# Refining a helical minibinder against an SMc04008-like domain

The target is an SMc04008-like domain-containing protein, and the chain shown may be only one domain of it. The binder is an 83-residue minibinder built from four helices.

Target sequence: MTLPTKDQQTELEAAAFRRLVSHLRNRPDVQNIDLMNLAGFCRNCLSNWYLDAAKETGLDLTKDESREIVYGMPYDEWKARNQSEASTAQQQAFEENRPKE

Starting binder: GGKLTEEEKKENRRLLKAFRKALKAYDKKESDENMERVKEVIKQLAENPNFTAKQIAWEMMMYLDSDTLNKLKKEAKELVAQR

Predicted starting complex, target first:
Amino acid sequence: MTLPTKDQQTELEAAAFRRLVSHLRNRPDVQNIDLMNLAGFCRNCLSNWYLDAAKETGLDLTKDESREIVYGMPYDEWKARNQSEASTAQQQAFEENRPKE
Amino acid sequence: GGKLTEEEKKENRRLLKAFRKALKAYDKKESDENMERVKEVIKQLAENPNFTAKQIAWEMMMYLDSDTLNKLKKEAKELVAQR
């Protein structure tokens, strides 16, 4: 079996990223704090990684634009529709999951 | 460290709530005033022996872009190292 070429690998990674983002958009019930508690990153982390990559390639992308790419809408709109106040349990889990040391 | 007293736990919760409020405000409007509020709470957290720089950075991850996060994490590390 031959591994993908570099160009093929880039296309596969982009397709997988699009699927990940699409899947997250279909789960607006999952709060960013839930993702932090489960995996140590959230939608805003993904948008920051996208923005980091844009900066490395010289693209003039803003924070708000990178968030829109991940959320599929302006971030303030997504928050108004989908974000809830963190419950005591969610916040307690966040504090318990923070790095030790 | 020893166990935290109830008063220490209450103060820690107060500081974390203030931090999250300041972070949300800065995320909504990236002004010098809002940044100074974030830095003020970082200083209070760093003076508290119950917080590490990594724990301070953990609180910031949901709100800040990478450049700002890394800059403030470095400042928190320096402040924690001085206590």

Structures and effects alike come from computation on the interface; nothing here is measured in a laboratory.

## The site and the starting interface

The target offers a mixed surface. One part is greasy, with I33, M36 and F94 lying near the polar N32 and N44. Around it sit charged residues: K55, K63, R67 and K79 are positive, while D52, E85 and E95 are negative. A tail segment, R98 to E101, adds a loop with exposed backbone.

In the starting model, helix 3 of the binder fills the center. Binder W58 packs against target M36, G40, F94 and the N97–P99 stretch, and its side chain hydrogen-bonds to the backbone of F94. Binder M61 and M62 add greasy contact. Helix 1 supplies charged partners: binder R20 pairs with target E95, and binder D27 with target K63 and R67. At the start of helix 4, binder S66 hydrogen-bonds to target D52 and binder D67 pairs with target K55.

Each design below is compared with the parent, the best design so far. Each heading gives the mutations, so pause there and guess the result.

## S66→E

Model says S66→E greatly weakens the interface with the target, so the parent stays as it is. Binder S66, in helix 4, is a small polar residue that hydrogen-bonds to target D52. With glutamate there, the model finds no binding arrangement it can trust, so the new contacts cannot be read. A likely reason is charge: glutamate brings a second negative group towards D52.

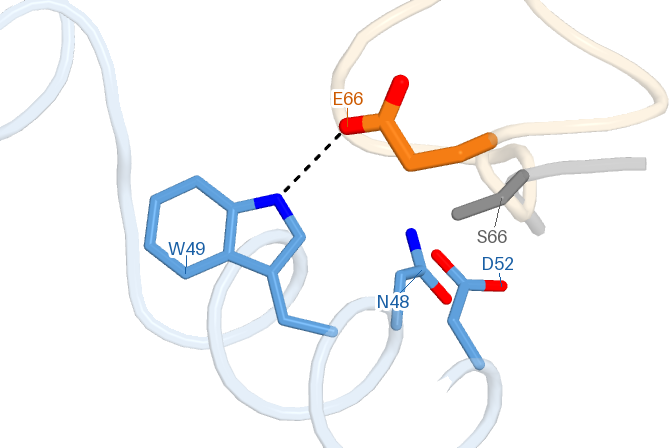
Close-up of S66→E near target N48, W49 and D52, with the old side chain gray, the new one orange and the target's residues blue. Each close-up shows one of several predicted models, with close polar atoms joined by dashes; the discussion ignores those that don't recur across predictions.

## F51→Y and S66→H

The F51→Y, S66→H variant's predicted binding to the target outperforms the running best, and it becomes the new parent with both mutations. Binder F51, in the loop before helix 3, makes only slight contact with target R98; tyrosine packs against it more fully. In helix 4, H66 keeps the hydrogen bond to target D52 and adds packing on D52 and N48. Histidine is larger than serine and still polar, which probably suits this spot, but the two mutations arrive together and the gain cannot be divided between them.

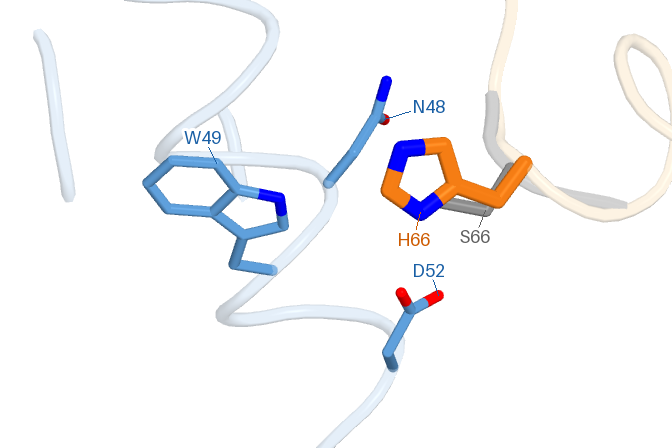
Close-up of S66→H near target N48, W49 and D52.

## Y51→P

If Y51→P is made, binding to the target is likely to be much poorer, and the parent keeps its tyrosine. Binder Y51 packs on target R98 from its loop. The proline version gives no dependable placement on the target, so its contacts cannot be compared. Proline is the most rigid residue in its backbone, and that may disturb the loop leading into helix 3.

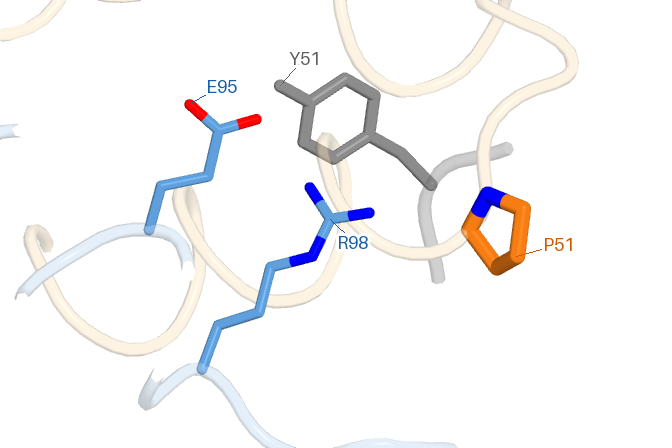
Close-up of Y51→P near target E95 and R98, with the variant laid onto the earlier design's pose.

## R20→I

Model says R20→I greatly weakens the interface with the target, so R20 remains in the parent. In the current parent, binder R20 on helix 1 packs on target Q91 and hydrogen-bonds to it. Isoleucine keeps only a faint contact with Q91. It has no polar group in its side chain, so the loss of that hydrogen bond probably contributes.

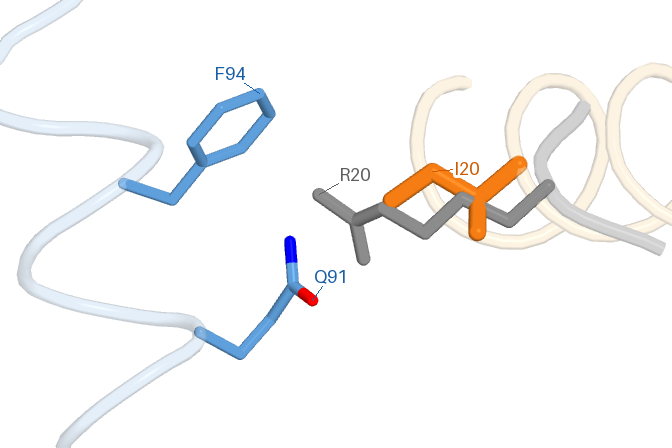
Close-up of R20→I near target Q91 and F94.

## M35→E, H66→D and D67→Y

The M35→E, H66→D, D67→Y variant's predicted binding to the target falls far short of the running best, and none of the three is kept. Binder residue 35, in helix 2, has no lasting contact with the target before or after. D66 still packs on target N48 and D52 but loses the hydrogen bond to D52 and sets a like charge beside it. Y67 gives up the parent's salt bridge to target K55 and finds no stable replacement. Nearby, the hydrogen bond from the backbone of binder Y63 to target R67 disappears too. The altered charges at 66 and 67 are plausible causes, but this design cannot separate them.

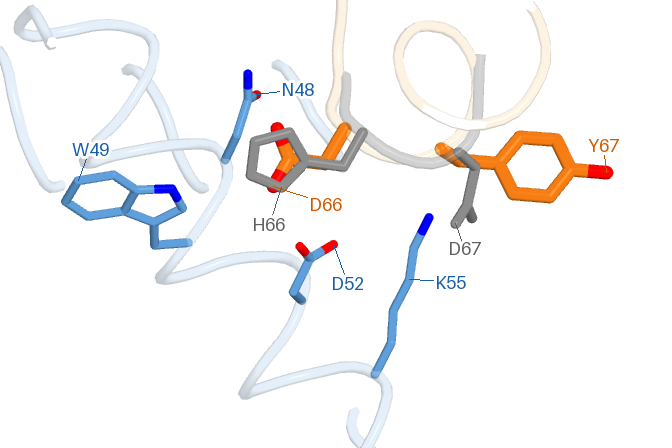
Close-up of H66→D and D67→Y near target N48, W49, D52 and K55.

## E59→D

If E59→D is made, binding to the target is likely to be better, and D59 joins the parent. Binder E59, on helix 3, packs on target F94. Aspartate is one carbon shorter with the same charge; it keeps that packing and forms a salt bridge with target R98, although it also lies close to the like-charged E95. Other contacts rearrange: binder L16 now packs on target R98, while binder D27 trades its salt bridges with K63 and R67 for contact with Y75. Binder Y51 no longer packs on R98. The new charge pairing with R98 is the likeliest source of the gain.

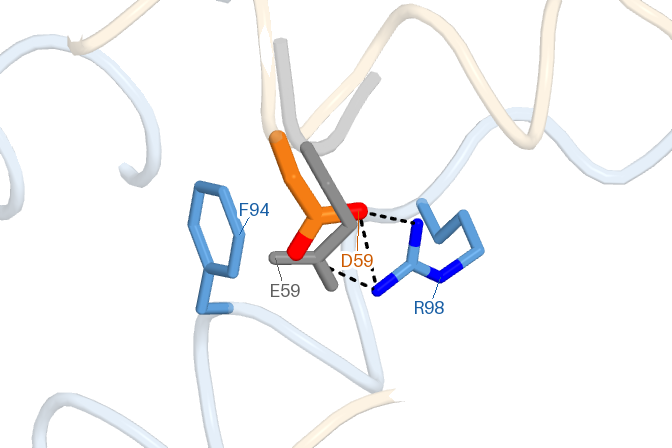
Close-up of E59→D near target F94 and R98.

## K24→L, D59→H and L69→I

Model says K24→L, D59→H and L69→I together leave the interface with the target about as strong as before, and the parent carries on without them. On helix 1, L24 loses the salt bridge between binder K24 and target E85. On helix 3, H59 gives up the salt bridge to target R98 but hydrogen-bonds to target E95 and still packs on F94. On helix 4, residue 69 has little contact either way. Binder D27 returns to its salt bridges with K63 and R67, losing its contact with Y75. Gains and losses may simply offset each other, so the level result does not show that any one of these mutations is neutral.

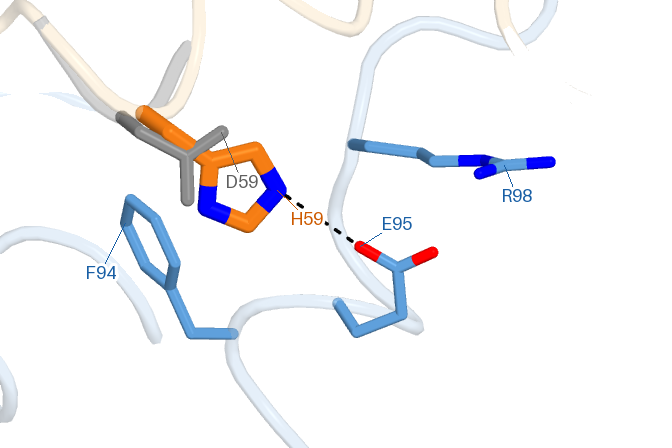
Close-up of D59→H near target F94, E95 and R98.

## R20→L and D27→R

The R20→L, D27→R variant's predicted binding to the target falls far below the running best, and both original residues stay. Here binder D27, on helix 1, hydrogen-bonds to target Y75 and forms a salt bridge with target K79. Arginine reverses the charge, which ends that salt bridge and puts a positive group near a lysine. L20 still packs on target Q91 but loses the hydrogen bond R20 makes. Either change could hurt, and the pair does not say which matters more.

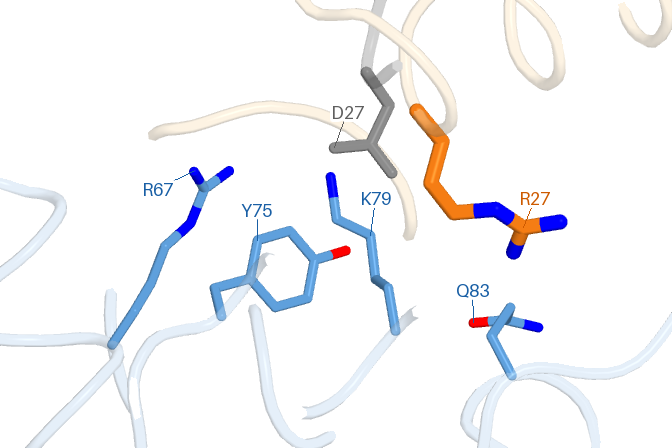
Close-up of D27→R near target R67, Y75, K79 and Q83.

## D65→N

If D65→N is made, binding to the target is likely to be much poorer, so D65 stays in the parent. Binder D65 sits in the loop before helix 4, where it packs on target K63 and forms a salt bridge with it. Asparagine is nearly the same size but uncharged, and the model cannot settle on a reliable pose. Since so little else changes, the missing negative charge is the natural suspect.

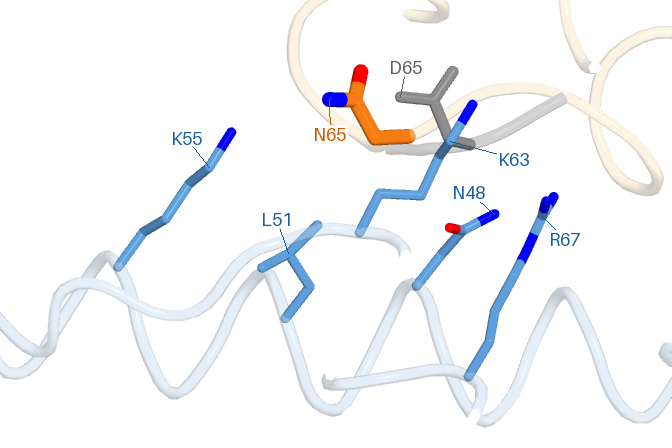
Close-up of D65→N near target N48, L51, K55, K63 and R67.

## K54→V

Model says K54→V greatly weakens the interface with the target, and the parent retains K54. On helix 3, binder K54 packs on target P99, and valine does as well. The visible losses lie elsewhere: binder R20 no longer packs on target Q91, and binder K24 loses its salt bridge with E85. The contact at position 54 itself does not explain so large a predicted drop.

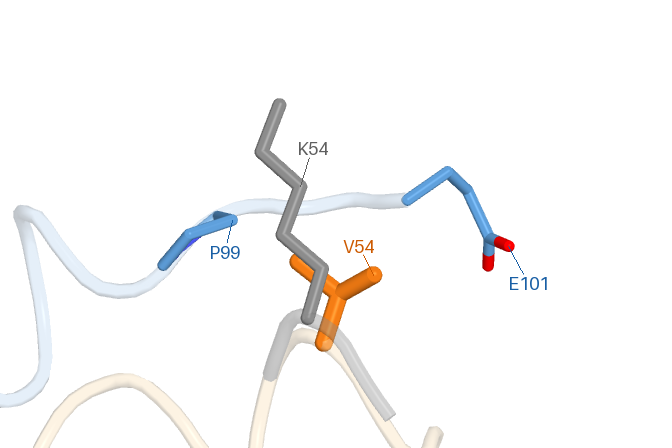
Close-up of K54→V near target P99 and E101.

## R20→K and M62→L

The R20→K, M62→L variant's predicted binding to the target is far poorer than the running best's, so neither mutation is kept. On helix 3, L62 reproduces the contacts of M62: packing on target N32, I33, M36 and F94, plus a backbone hydrogen bond to N44. On helix 1, K20 keeps the positive charge of R20 but has only fleeting contact with target Q91. The weakened contact at 20 may be the main cost, though M62→L is not tested alone.

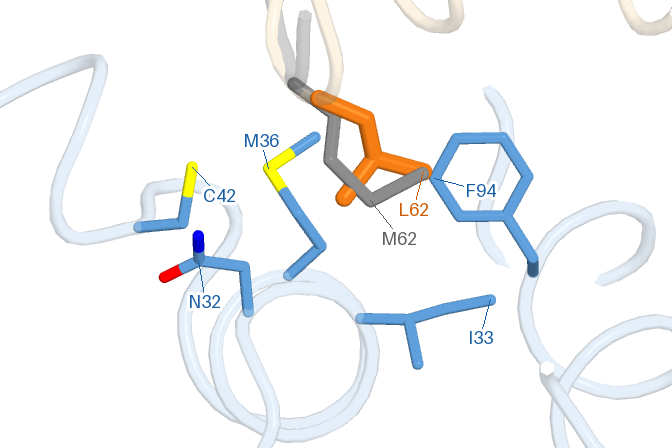
Close-up of M62→L near target N32, I33, M36, C42 and F94.

## A18→E, Y51→F and K71→E

If A18→E, Y51→F and K71→E are made, binding to the target is likely to be better, and all three enter the parent. Position 51 thus returns to its starting phenylalanine. None of these binder residues, on helix 1, in the loop and on helix 4, holds a lasting contact with the target before or after. The contacts therefore do not explain the improvement, and no single mutation can claim it.

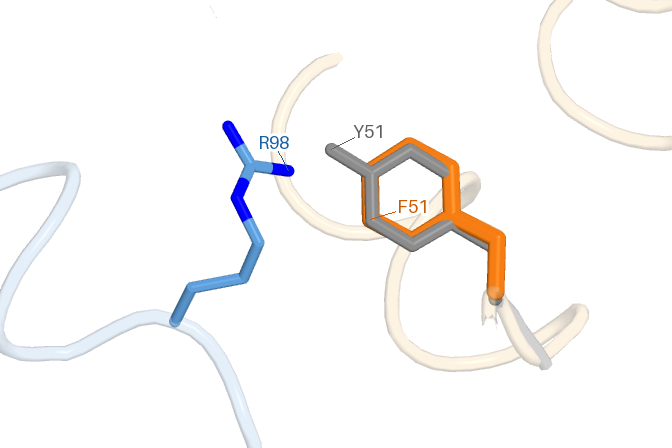
Close-up of Y51→F near target R98.

## Q55→I

Model says Q55→I greatly weakens the interface with the target, so Q55 stays. On helix 3, the side chain of binder Q55 hydrogen-bonds to the backbone of target P99 and K100. The residue also packs on target R98, and its own backbone hydrogen-bonds there. With isoleucine, no credible pose emerges. Its side chain cannot form hydrogen bonds, which probably makes it a poor partner for the exposed backbone of this tail.

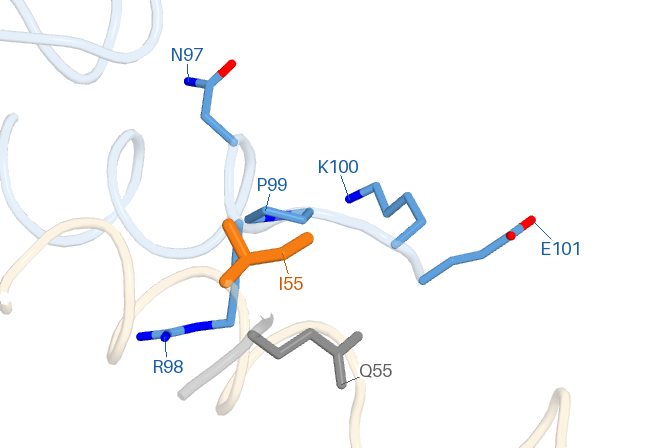
Close-up of Q55→I near target N97, R98, P99, K100 and E101, with the variant laid onto the earlier design's pose.

## D59→E

The D59→E variant's predicted binding to the target underperforms the running best, and the parent keeps D59. This mutation restores the starting residue on helix 3. Glutamate packs on target F94 but loses the salt bridge with target R98, and binder L16 stops packing on R98. The charge is unchanged, so the longer side chain seems to fit less well here.

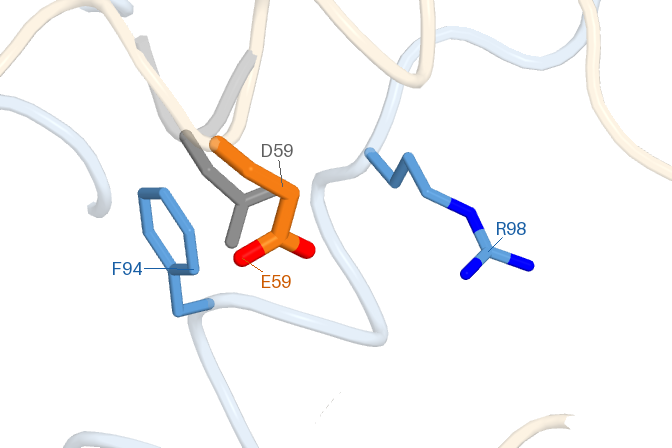
Close-up of D59→E near target F94 and R98.

## E30→Q and D59→T

If E30→Q and D59→T are made, binding to the target is likely to be much poorer, and both acidic residues remain in the parent. Binder E30, in the loop after helix 1, forms a salt bridge with target K63, and D59 forms one with target R98. Glutamine and threonine are both uncharged, and the model offers no firm pose for the pair. Losing two negative charges that face positive residues is a reasonable explanation, but the share of each is unknown.

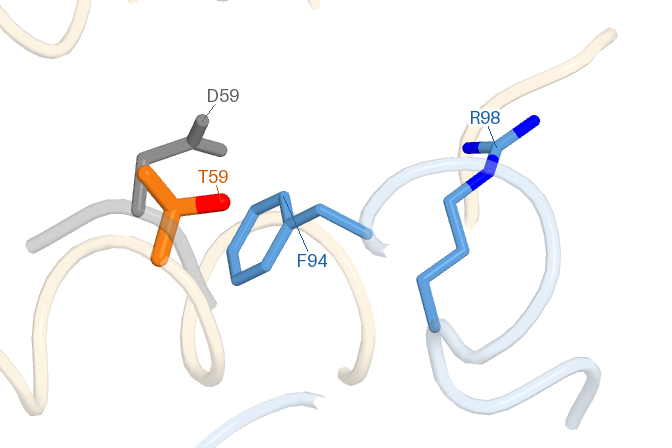
Close-up of D59→T near target F94 and R98.

## L16→Y, K54→L and D65→N

Model says L16→Y, K54→L and D65→N together greatly weaken the interface with the target, and the parent is unchanged. The whole binder shifts on the target. Y16 still packs on target R98, and L54 packs on P99 and also E101. N65, however, loses the salt bridge with target K63 and only grazes N48, D52 and K55. The lost charge at 65 is a likely contributor, in line with D65→N alone, but the other two mutations may also matter.

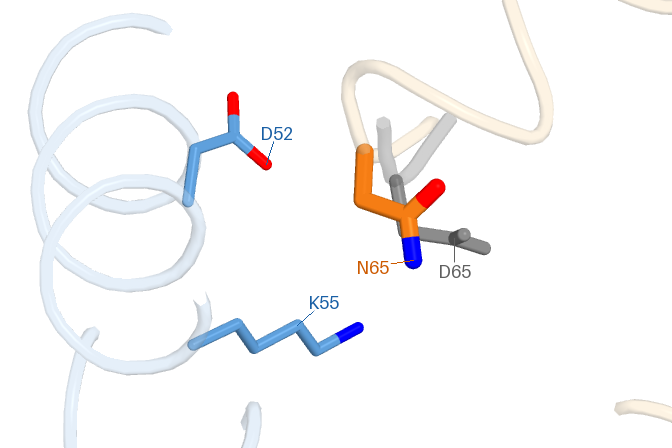
Close-up of D65→N near target D52 and K55, with the old binder laid onto the new pose.

## The final design

The best design overall is the parent that emerges from A18→E, Y51→F and K71→E. Compared with the start, it carries A18→E, E59→D, S66→H and K71→E, and its predicted binding is far better.

Final binder: GGKLTEEEKKENRRLLKEFRKALKAYDKKESDENMERVKEVIKQLAENPNFTAKQIAWDMMMYLDHDTLNELKKEAKELVAQR

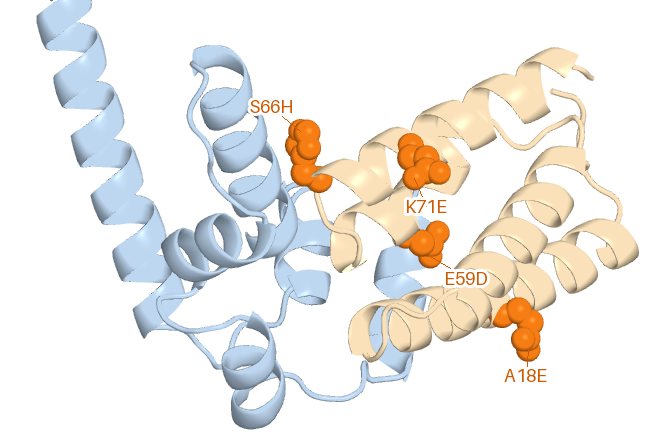
The whole final complex, with the target pale blue, the binder pale orange and the side chains that differ from the start shown as orange spheres.

## What this target wants from a binder

The predictions favor a greasy center on helix 3. Binder W58, M61 and M62 cover target M36 and its neighbors, with W58 and M62 also reaching F94. W58 and M61 are never varied, so their importance is inferred from their contacts alone. Leucine at 62 preserves the contacts, but its effect is not isolated.

Around that center, the predictions favor negative side chains facing the target's positive ones. D65 opposite K63 has the clearest support, because removing its charge alone is predicted to be very costly. E30 opposite K63, D27 near K79 and D67 opposite K55 fit the same pattern, though each is changed only alongside other residues. At 59, aspartate is favored over glutamate in both directions of the swap; histidine holds level only within a group of mutations.

Polar contacts need their own shapes. Arginine at 20 is preferred near Q91: isoleucine fails alone, and leucine and lysine fail in combinations. Glutamine at 55 suits the backbone of the R98–K100 tail, where isoleucine does poorly. Lysine at 54 is also worth keeping, even though its contact with P99 does not show why.

Near target D52, avoid adding negative charge at binder position 66. Glutamate there is predicted to be far worse alone, and aspartate fares badly within a group, while histidine appears in a successful pair. At 51, both aromatic residues occur in improved designs, but proline is best avoided. Finally, the gain that includes A18→E and K71→E is a reminder that residues without lasting target contacts can still accompany a better prediction, for reasons the contacts do not reveal.